Interviewer: The target is a DUF6429 domain-containing protein from Eubacteriales: MREEKTSPKEAINELSLLLMYLTRFSHQDRFSLEENKAWKGYPFHALDDLEEEGLIDQGSHRSKSVHIYEEGLEKAKELLVKYNIKDWDE

The starting minibinder is: DDDDDEEEEEEEFEFFDDEDLEEMRKHFGGNSAENIIKVLKTFKKIVKKNPGDPELKKAYKRLKKVVKKQVAKFAPVLSKELLEEFEKLLKS

Structure prediction before any mutation:
């Protein structure tokens, strides 16, 4: 039983990932469907940190969106519980 | 020049099919919209607890801008009550 303390920087990363997850969309290319996309606009440090953790792919600097890896989707679901967002166990 | 309102007519009839509309409803029709509101409120609370951190204030502004784009895109499937709640939150 340890109290969890999330630093402000970690909270930025976690809440950014949560919002990416909640607002994710699909983009259809000519030959493929790109799923689990989210718009950029989040703090650059958060995107860099999330990418370093293997959770998202920022793509090129010109890209307007990121791709959320399955690991990022799973992490976001854990964060929903951590932040008591959409708590089904009420 | 007033006759050049083609932008609205360019958008005229790429109707979302039923699958697209159902997916939009899943994302914004109920719990998903409430979850997005909770994320923004949680972040705002963190910013208030750390008033000397300009990066948190910038991050919150950026998160609000991202949500504003989503609300604008999915406004047709949001209830008026949810739209009003989003407007209050995004304005603050």
């Amino acid at each position: 039983m340890r109290e969890e303390k999330t630093s402000p920087k970690e909270a930025i990363n976690e809440l950014s990932l949560l919002l990416m997850y909640l607002t994710r969309f699909s983009h259809q290319d000519r030959f493929s469907l790109e799923e689990n996309k989210a718009w950029k606009g989040y703090p650059f440090h958060a995107l860099d940190d999330l990418e370093e953790e293997g959770l998202i792919d920022q793509g090129s600097h010109r890209s307007k969106s990121v791709h959320i890896y399955e690991e990022g989707l799973e992490k976001a679901k854990e964060l929903l519980v951590k932040y008591n967002i959409k708590d089904w166990d009420e | 020049d007033d006759d050049d309102d083609e932008e609205e007519e360019e958008e005229e009839f790429e109707f979302f099919d039923d699958e697209d509309l159902e997916e939009m409803r899943k994302h914004f029709g109920g719990n998903s919209a409430e979850n997005i509101i909770k994320v923004l409120k949680t972040f705002k609370k963190i910013v208030k607890k750390n008033p000397g951190d300009p990066e948190l204030k910038k991050a919150y502004k950026r998160l609000k801008k991202v949500v504003k784009k989503q609300v604008a895109k999915f406004a047709p499937v949001l209830s008026k009550e949810l739209l009003e709640e989003f407007e209050k939150l995004l304005k603050s």

Where do they meet?

Designer: The binder's second and third helices cover a hydrophobic patch around target Ile12, Leu15, Leu19 and Leu22, and extend to target Tyr42, Pro43 and Ile85. All structures and binding effects here are computed predictions, not measurements.

Interviewer: What happens with the binder mutations N31E and R62Y?

Designer: Asn31 in helix 2 grazes target Lys86 and Trp88, while Arg62 in helix 3 rests on target Pro43. The pair is predicted to be very harmful. No reliable binding pose emerges, so contacts cannot explain the loss.

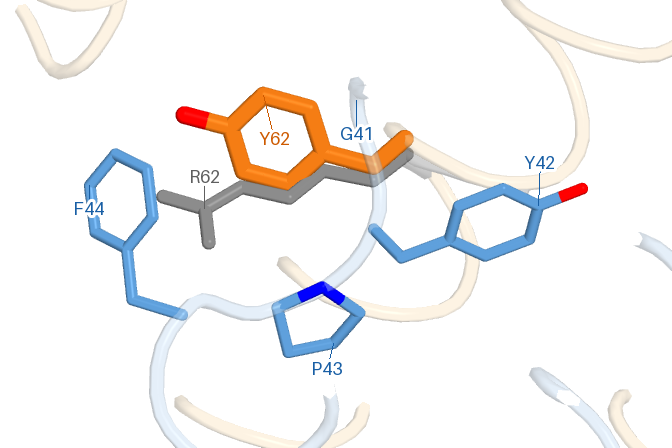
R62Y is overlaid on the earlier pose near target Tyr42 and Pro43, with the old side chain gray, the new one orange and the target blue. The close-ups each come from a single predicted structure, whose polar contacts are dashed; the description keeps to bonds found in a majority of the models.

Interviewer: And D53Q?

Designer: Asp53, in a loop, brushes target Pro8. This variant is predicted to bind more weakly. Gln53 packs against that proline and binder Leu63 reaches target Ser16, neither of which explains the decline.

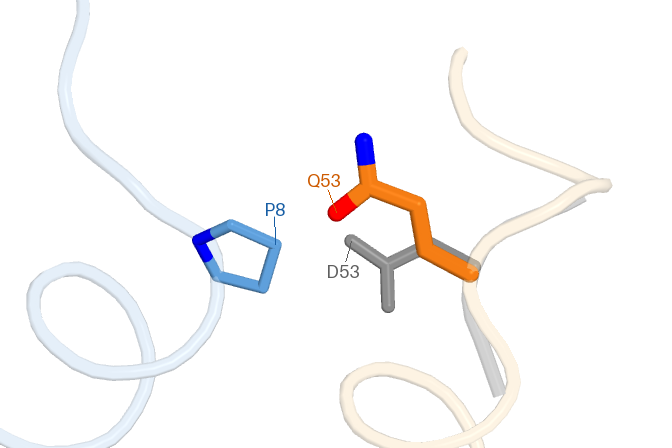
D53Q is shown beside target Pro8, with the old binder overlaid on the new pose.

Interviewer: What about F13Y with L63N?

Designer: Phe13 in helix 1 has no steady target contact, and Leu63 in helix 3 lies against target Leu19 and Tyr42. The pair is predicted to strengthen binding, and this becomes the working design. Tyr13 makes no lasting contact, while Asn63 keeps both neighbours and hydrogen-bonds to target Ser16. Satisfying that hydroxyl plausibly helps, though the two mutations are not separated.

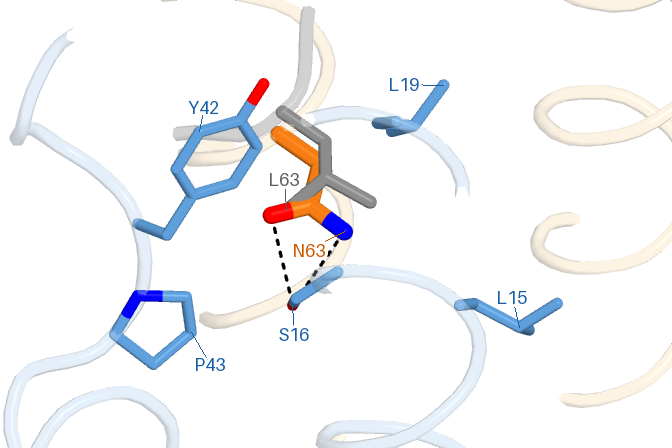
L63N is shown among target Ser16, Leu19 and Tyr42.

Interviewer: How does N50Y fare on that background?

Designer: Loop residue Asn50 skims target Pro8. The mutation is predicted to be harmless, with no real gain, so it is left out. Tyr50 lies against the proline, as aromatic rings often do, but that apparently adds little.

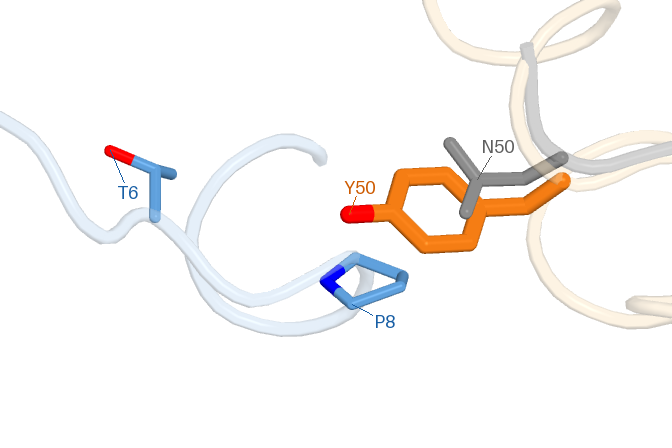
N50Y is shown near target Thr6 and Pro8.

Interviewer: And F16W with T42F?

Designer: Loop residue Phe16 has no steady partner, and Thr42 in helix 2 touches target Tyr83. The variant is predicted to bind much more weakly. Trp16 reaches target Trp39 and Phe42 adds target Leu15, but binder Asn35 loses target Leu22. The added bulk may unseat helix 2.

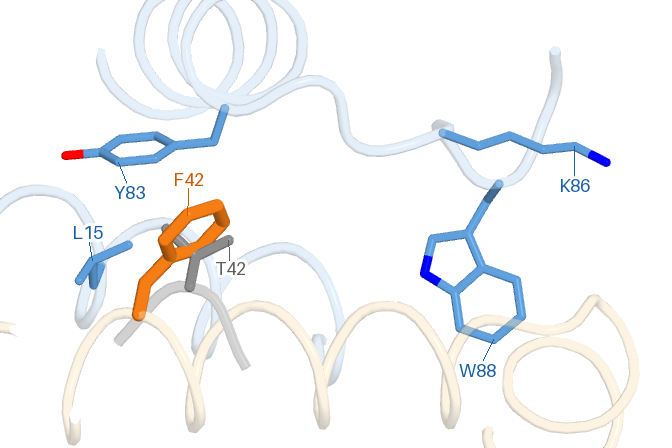
T42F is shown with target Leu15, Tyr83 and Trp88.

Interviewer: What do K49Y and L56F do?

Designer: Lys49 in helix 2 makes no stable contact, while Leu56 in helix 3 sits on target Pro8 and Ile12. Together they are predicted to weaken binding sharply. Tyr49 finds no partner, and Phe56 keeps only the proline. Losing the isoleucine may matter, although either mutation could be responsible.

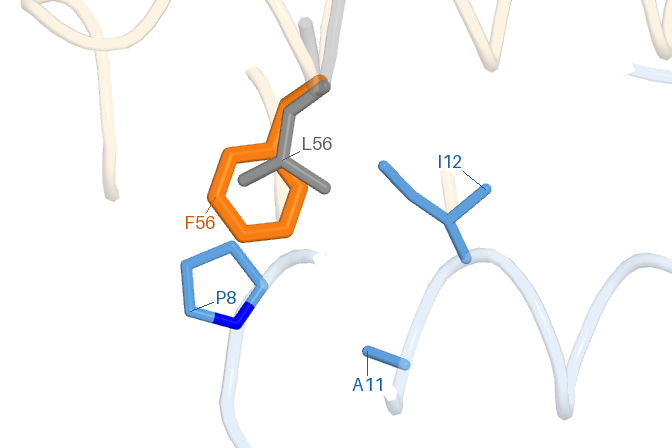
L56F is shown beside target Pro8, Ala11 and Ile12.

Interviewer: What about F16P with N63L?

Designer: Phe16 is unengaged, and Asn63 holds the hydrogen bond to target Ser16. This combination is predicted to be harmful. Pro16 touches target Trp39, and Leu63 still meets target Leu19 and Tyr42, but its side chain cannot hydrogen-bond. That is a likely cost, though proline may also constrain the loop.

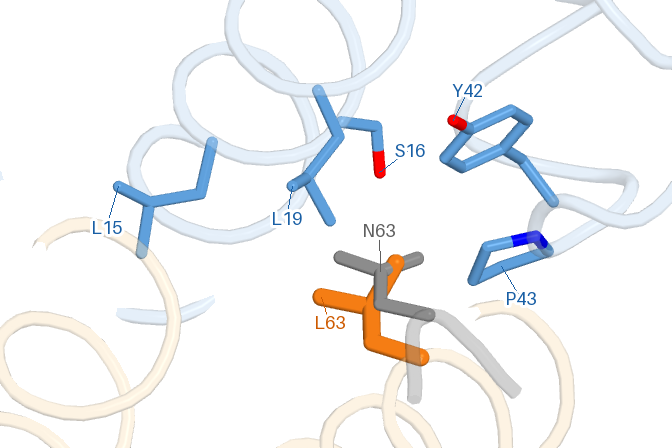
N63L is shown with target Ser16, Leu19 and Tyr42.

Interviewer: And K49L with R62W?

Designer: Lys49 has no regular partner. Arg62 lies on target Pro43 and, in the working design, hydrogen-bonds to the backbone of target Gly41. The variant is predicted to bind far more weakly. Leu49 stays unengaged, while Trp62 contacts target Gly41, Tyr42 and Pro43. However, the pose shifts and binder Asn63 loses its bond to target Ser16, suggesting that the large ring fits at its neighbours' expense.

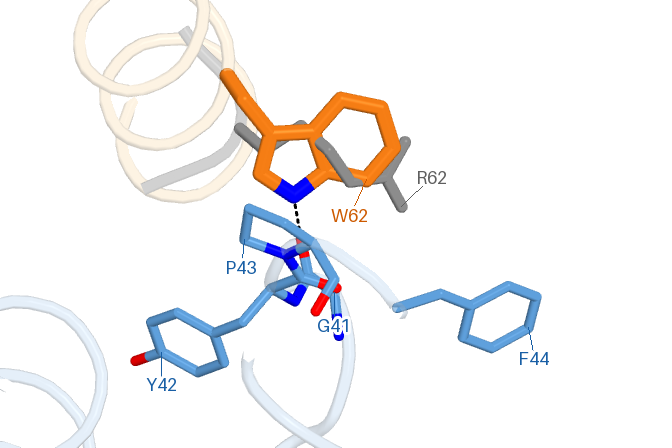
R62W is shown against target Gly41, Tyr42 and Pro43.

Interviewer: How about K38E and D53G?

Designer: Lys38 in helix 2 leans on target Ile85, and Asp53 grazes target Pro8. These mutations are predicted to weaken binding. Glu38 keeps its contact, while Gly53 has none. Charge reversal near the target's acidic tail could be responsible, as could a more flexible loop.

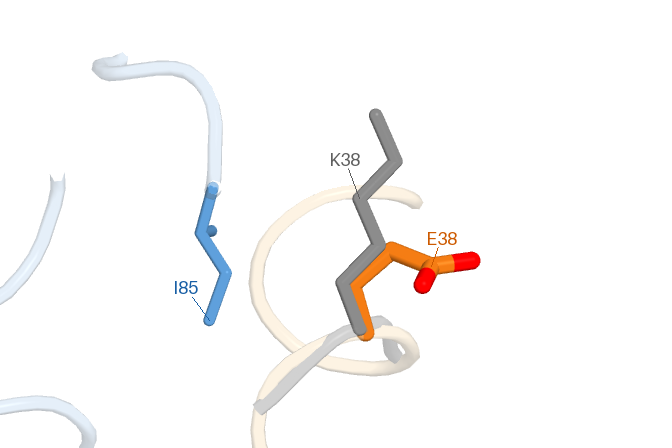
K38E is shown next to target Ile85.

Interviewer: What if D20E accompanies N50Y?

Designer: Asp20 in helix 2 only just reaches target Ser26, as Asn50 does target Pro8. The pair is predicted to be neutral and is not kept. Glu20 hydrogen-bonds to target His27, and Tyr50 again covers the proline. These peripheral contacts may be worth little more than the contacts with water they replace.

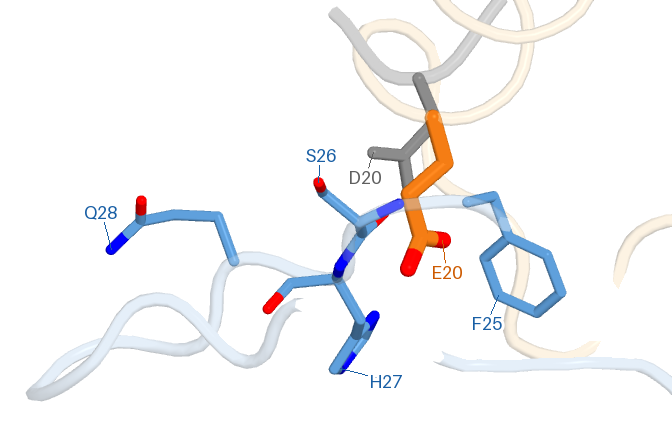
D20E is shown near target Ser26 and His27, with the old binder overlaid on the new pose.

Interviewer: And D53E with V66I?

Designer: Asp53 lightly touches target Pro8, and Val66 in helix 3 meets target Gly41 and Tyr42. Binding is predicted to stay about the same, so neither is adopted. Glu53 settles on the proline and Ile66 keeps the same partners, consistent with two conservative changes.

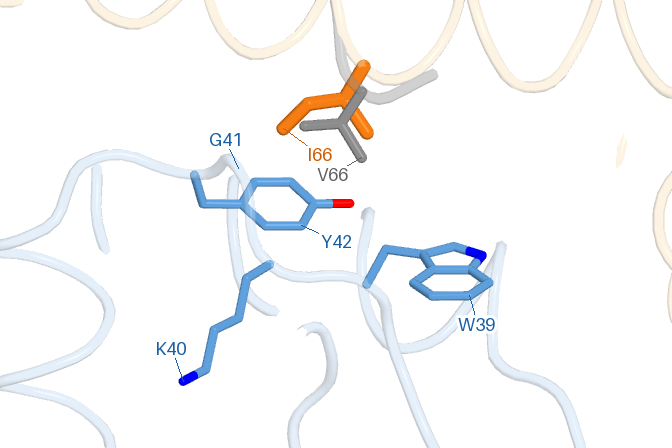
V66I is shown beside target Gly41 and Tyr42.

Interviewer: What does I46E do?

Designer: Ile46 in helix 2 contacts target Ala11. The mutation is predicted to be harmless, leaving the working design unchanged. Glu46 still touches the alanine, perhaps through its methylene groups while the charge faces water.

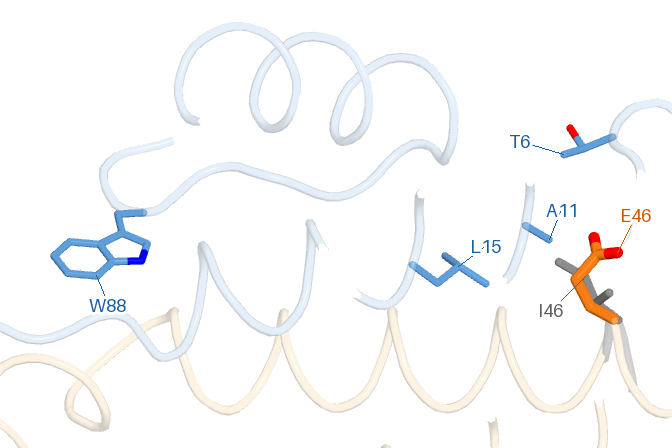
I46E is shown near target Ala11 and Leu15.

Interviewer: And D20E with Q70I?

Designer: Asp20 brushes target Ser26, while Gln70 in helix 3 hydrogen-bonds to target Thr23 and touches target Trp39. This pair is predicted to make little difference and is set aside. Glu20 bonds to target His27, and Ile70 packs against both of glutamine's partners. Those gains may offset the lost hydrogen bond.

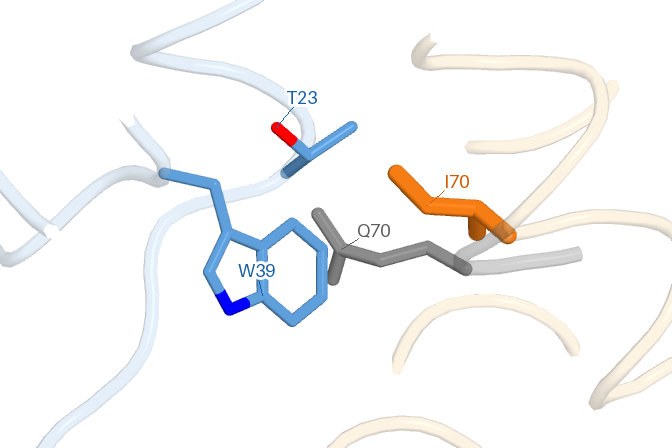
Q70I is shown with target Thr23 and Trp39.

Interviewer: What about N63D?

Designer: Asn63 bonds to target Ser16 and lies against target Leu19 and Tyr42. The mutation is predicted to be helpful and joins the working design. Asp63 keeps all those contacts, and binder Gln70 gains a hydrogen bond to target Trp39. A carboxylate probably accepts the serine's hydrogen bond more strongly, with almost no change in shape.

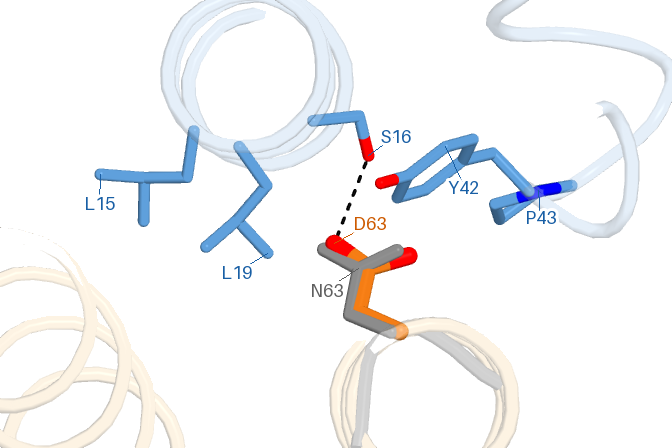
N63D is shown among target Ser16, Leu19 and Tyr42.

Interviewer: How do Y13D and F16Y fare?

Designer: Neither Tyr13 nor Phe16 touches the target consistently. The pair is predicted to be harmless but no improvement, so it is dropped. Asp13 stays unengaged, and Tyr16 meets target Phe25 and Trp39. Binder Asp20 gains a bond to target His27 while binder Gln70 loses its bond to target Trp39, so the changes may cancel.

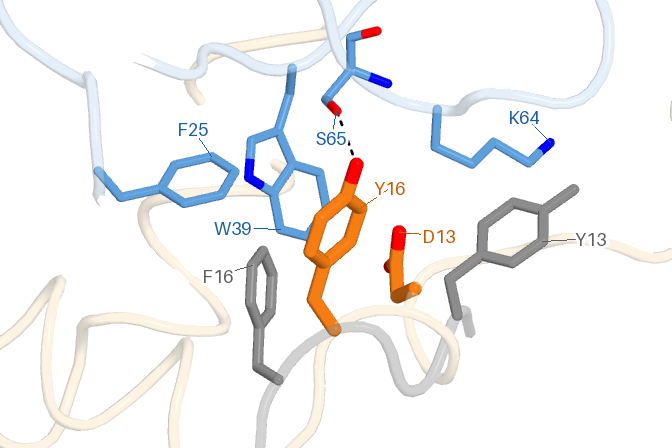
F16Y and Y13D are shown near target Phe25, Trp39 and Lys64, with the old binder overlaid on the new pose.

Interviewer: And F16L with N35S?

Designer: Phe16 still lacks a steady partner. Asn35 in helix 2 touches target Leu22, Ile85 and Lys86, hydrogen-bonding to that lysine's backbone. The variant is predicted to bind more tightly and becomes the working design. Leu16 nestles against target Phe25 and His27, while Ser35 retains the backbone bond and the leucine contact. Binder Glu12 and Tyr13 take over target Trp39 from binder Gln70. The smaller side chains may let helix 1 approach, but neither earns the credit alone.

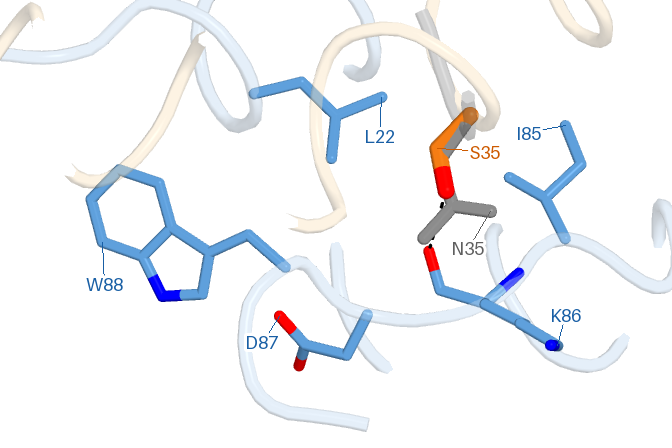
N35S is shown beside target Leu22, Ile85 and Lys86.

Interviewer: What happens with K38N and L40H?

Designer: Both are in helix 2. Lys38 now bonds to the backbone of target Asn84 and rests on target Ile85, while Leu40 grazes target Leu19. The pair is predicted to weaken binding greatly. Asn38 loses the bond and scarcely reaches the isoleucine, His40 presses on the leucine, and binder Leu16 loses both partners. Shorter reach at 38 or a polar ring beside the hydrophobic patch could be to blame.

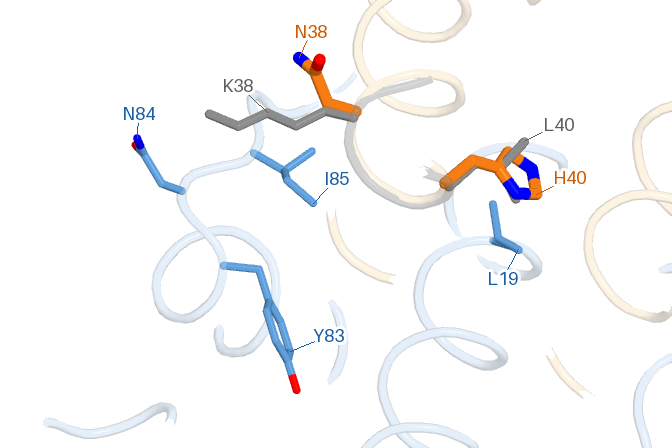
K38N and L40H are shown with target Leu19, Asn84 and Ile85.

Interviewer: Which design comes out best overall?

Designer: The one carrying F13Y, F16L, N35S and L63D, which is predicted to bind far more tightly than the start: DDDDDEEEEEEEYEFLDDEDLEEMRKHFGGNSAESIIKVLKTFKKIVKKNPGDPELKKAYKRDKKVVKKQVAKFAPVLSKELLEEFEKLLKS

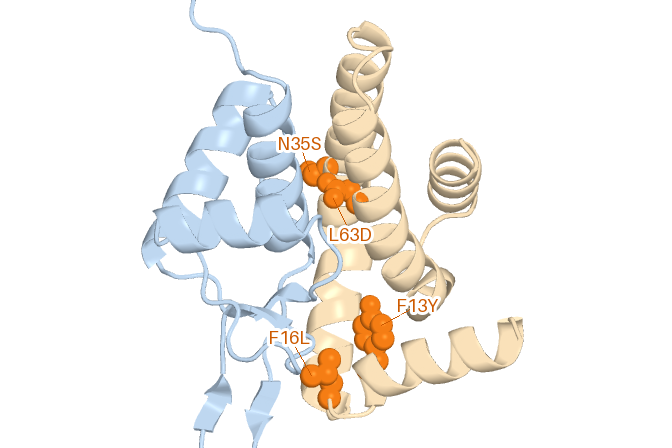
The final complex has the target in pale blue and the binder in pale orange, with side chains that differ from the start as orange spheres.

Interviewer: So what does this target want from a binder?

Designer: The predictions favor a hydrophobic face, with binder Ile36, Val39, Phe43, Leu56 and Val67 covering the target helix from Ile12 to Thr23. Within that face they favor a small hydrogen-bond acceptor at 63, opposite target Ser16. Aspartate in place of asparagine there is the only gain traced to a single mutation.

Around this centre, binder Ser35, Lys38 and Arg62 hydrogen-bond to the target's backbone, while binder Tyr13 and Leu16 reach its aromatic residues. The predictions disfavor variants with large aromatics at 42, 56 or 62, histidine at 40, or a replacement for Lys38, although all that evidence comes from paired mutations. Glutamine at 53 is disfavored on its own. Extra contacts at 20 and 50 bring no predicted gain, so keeping the central fit and matching its polar groups appears to matter more than adding contacts.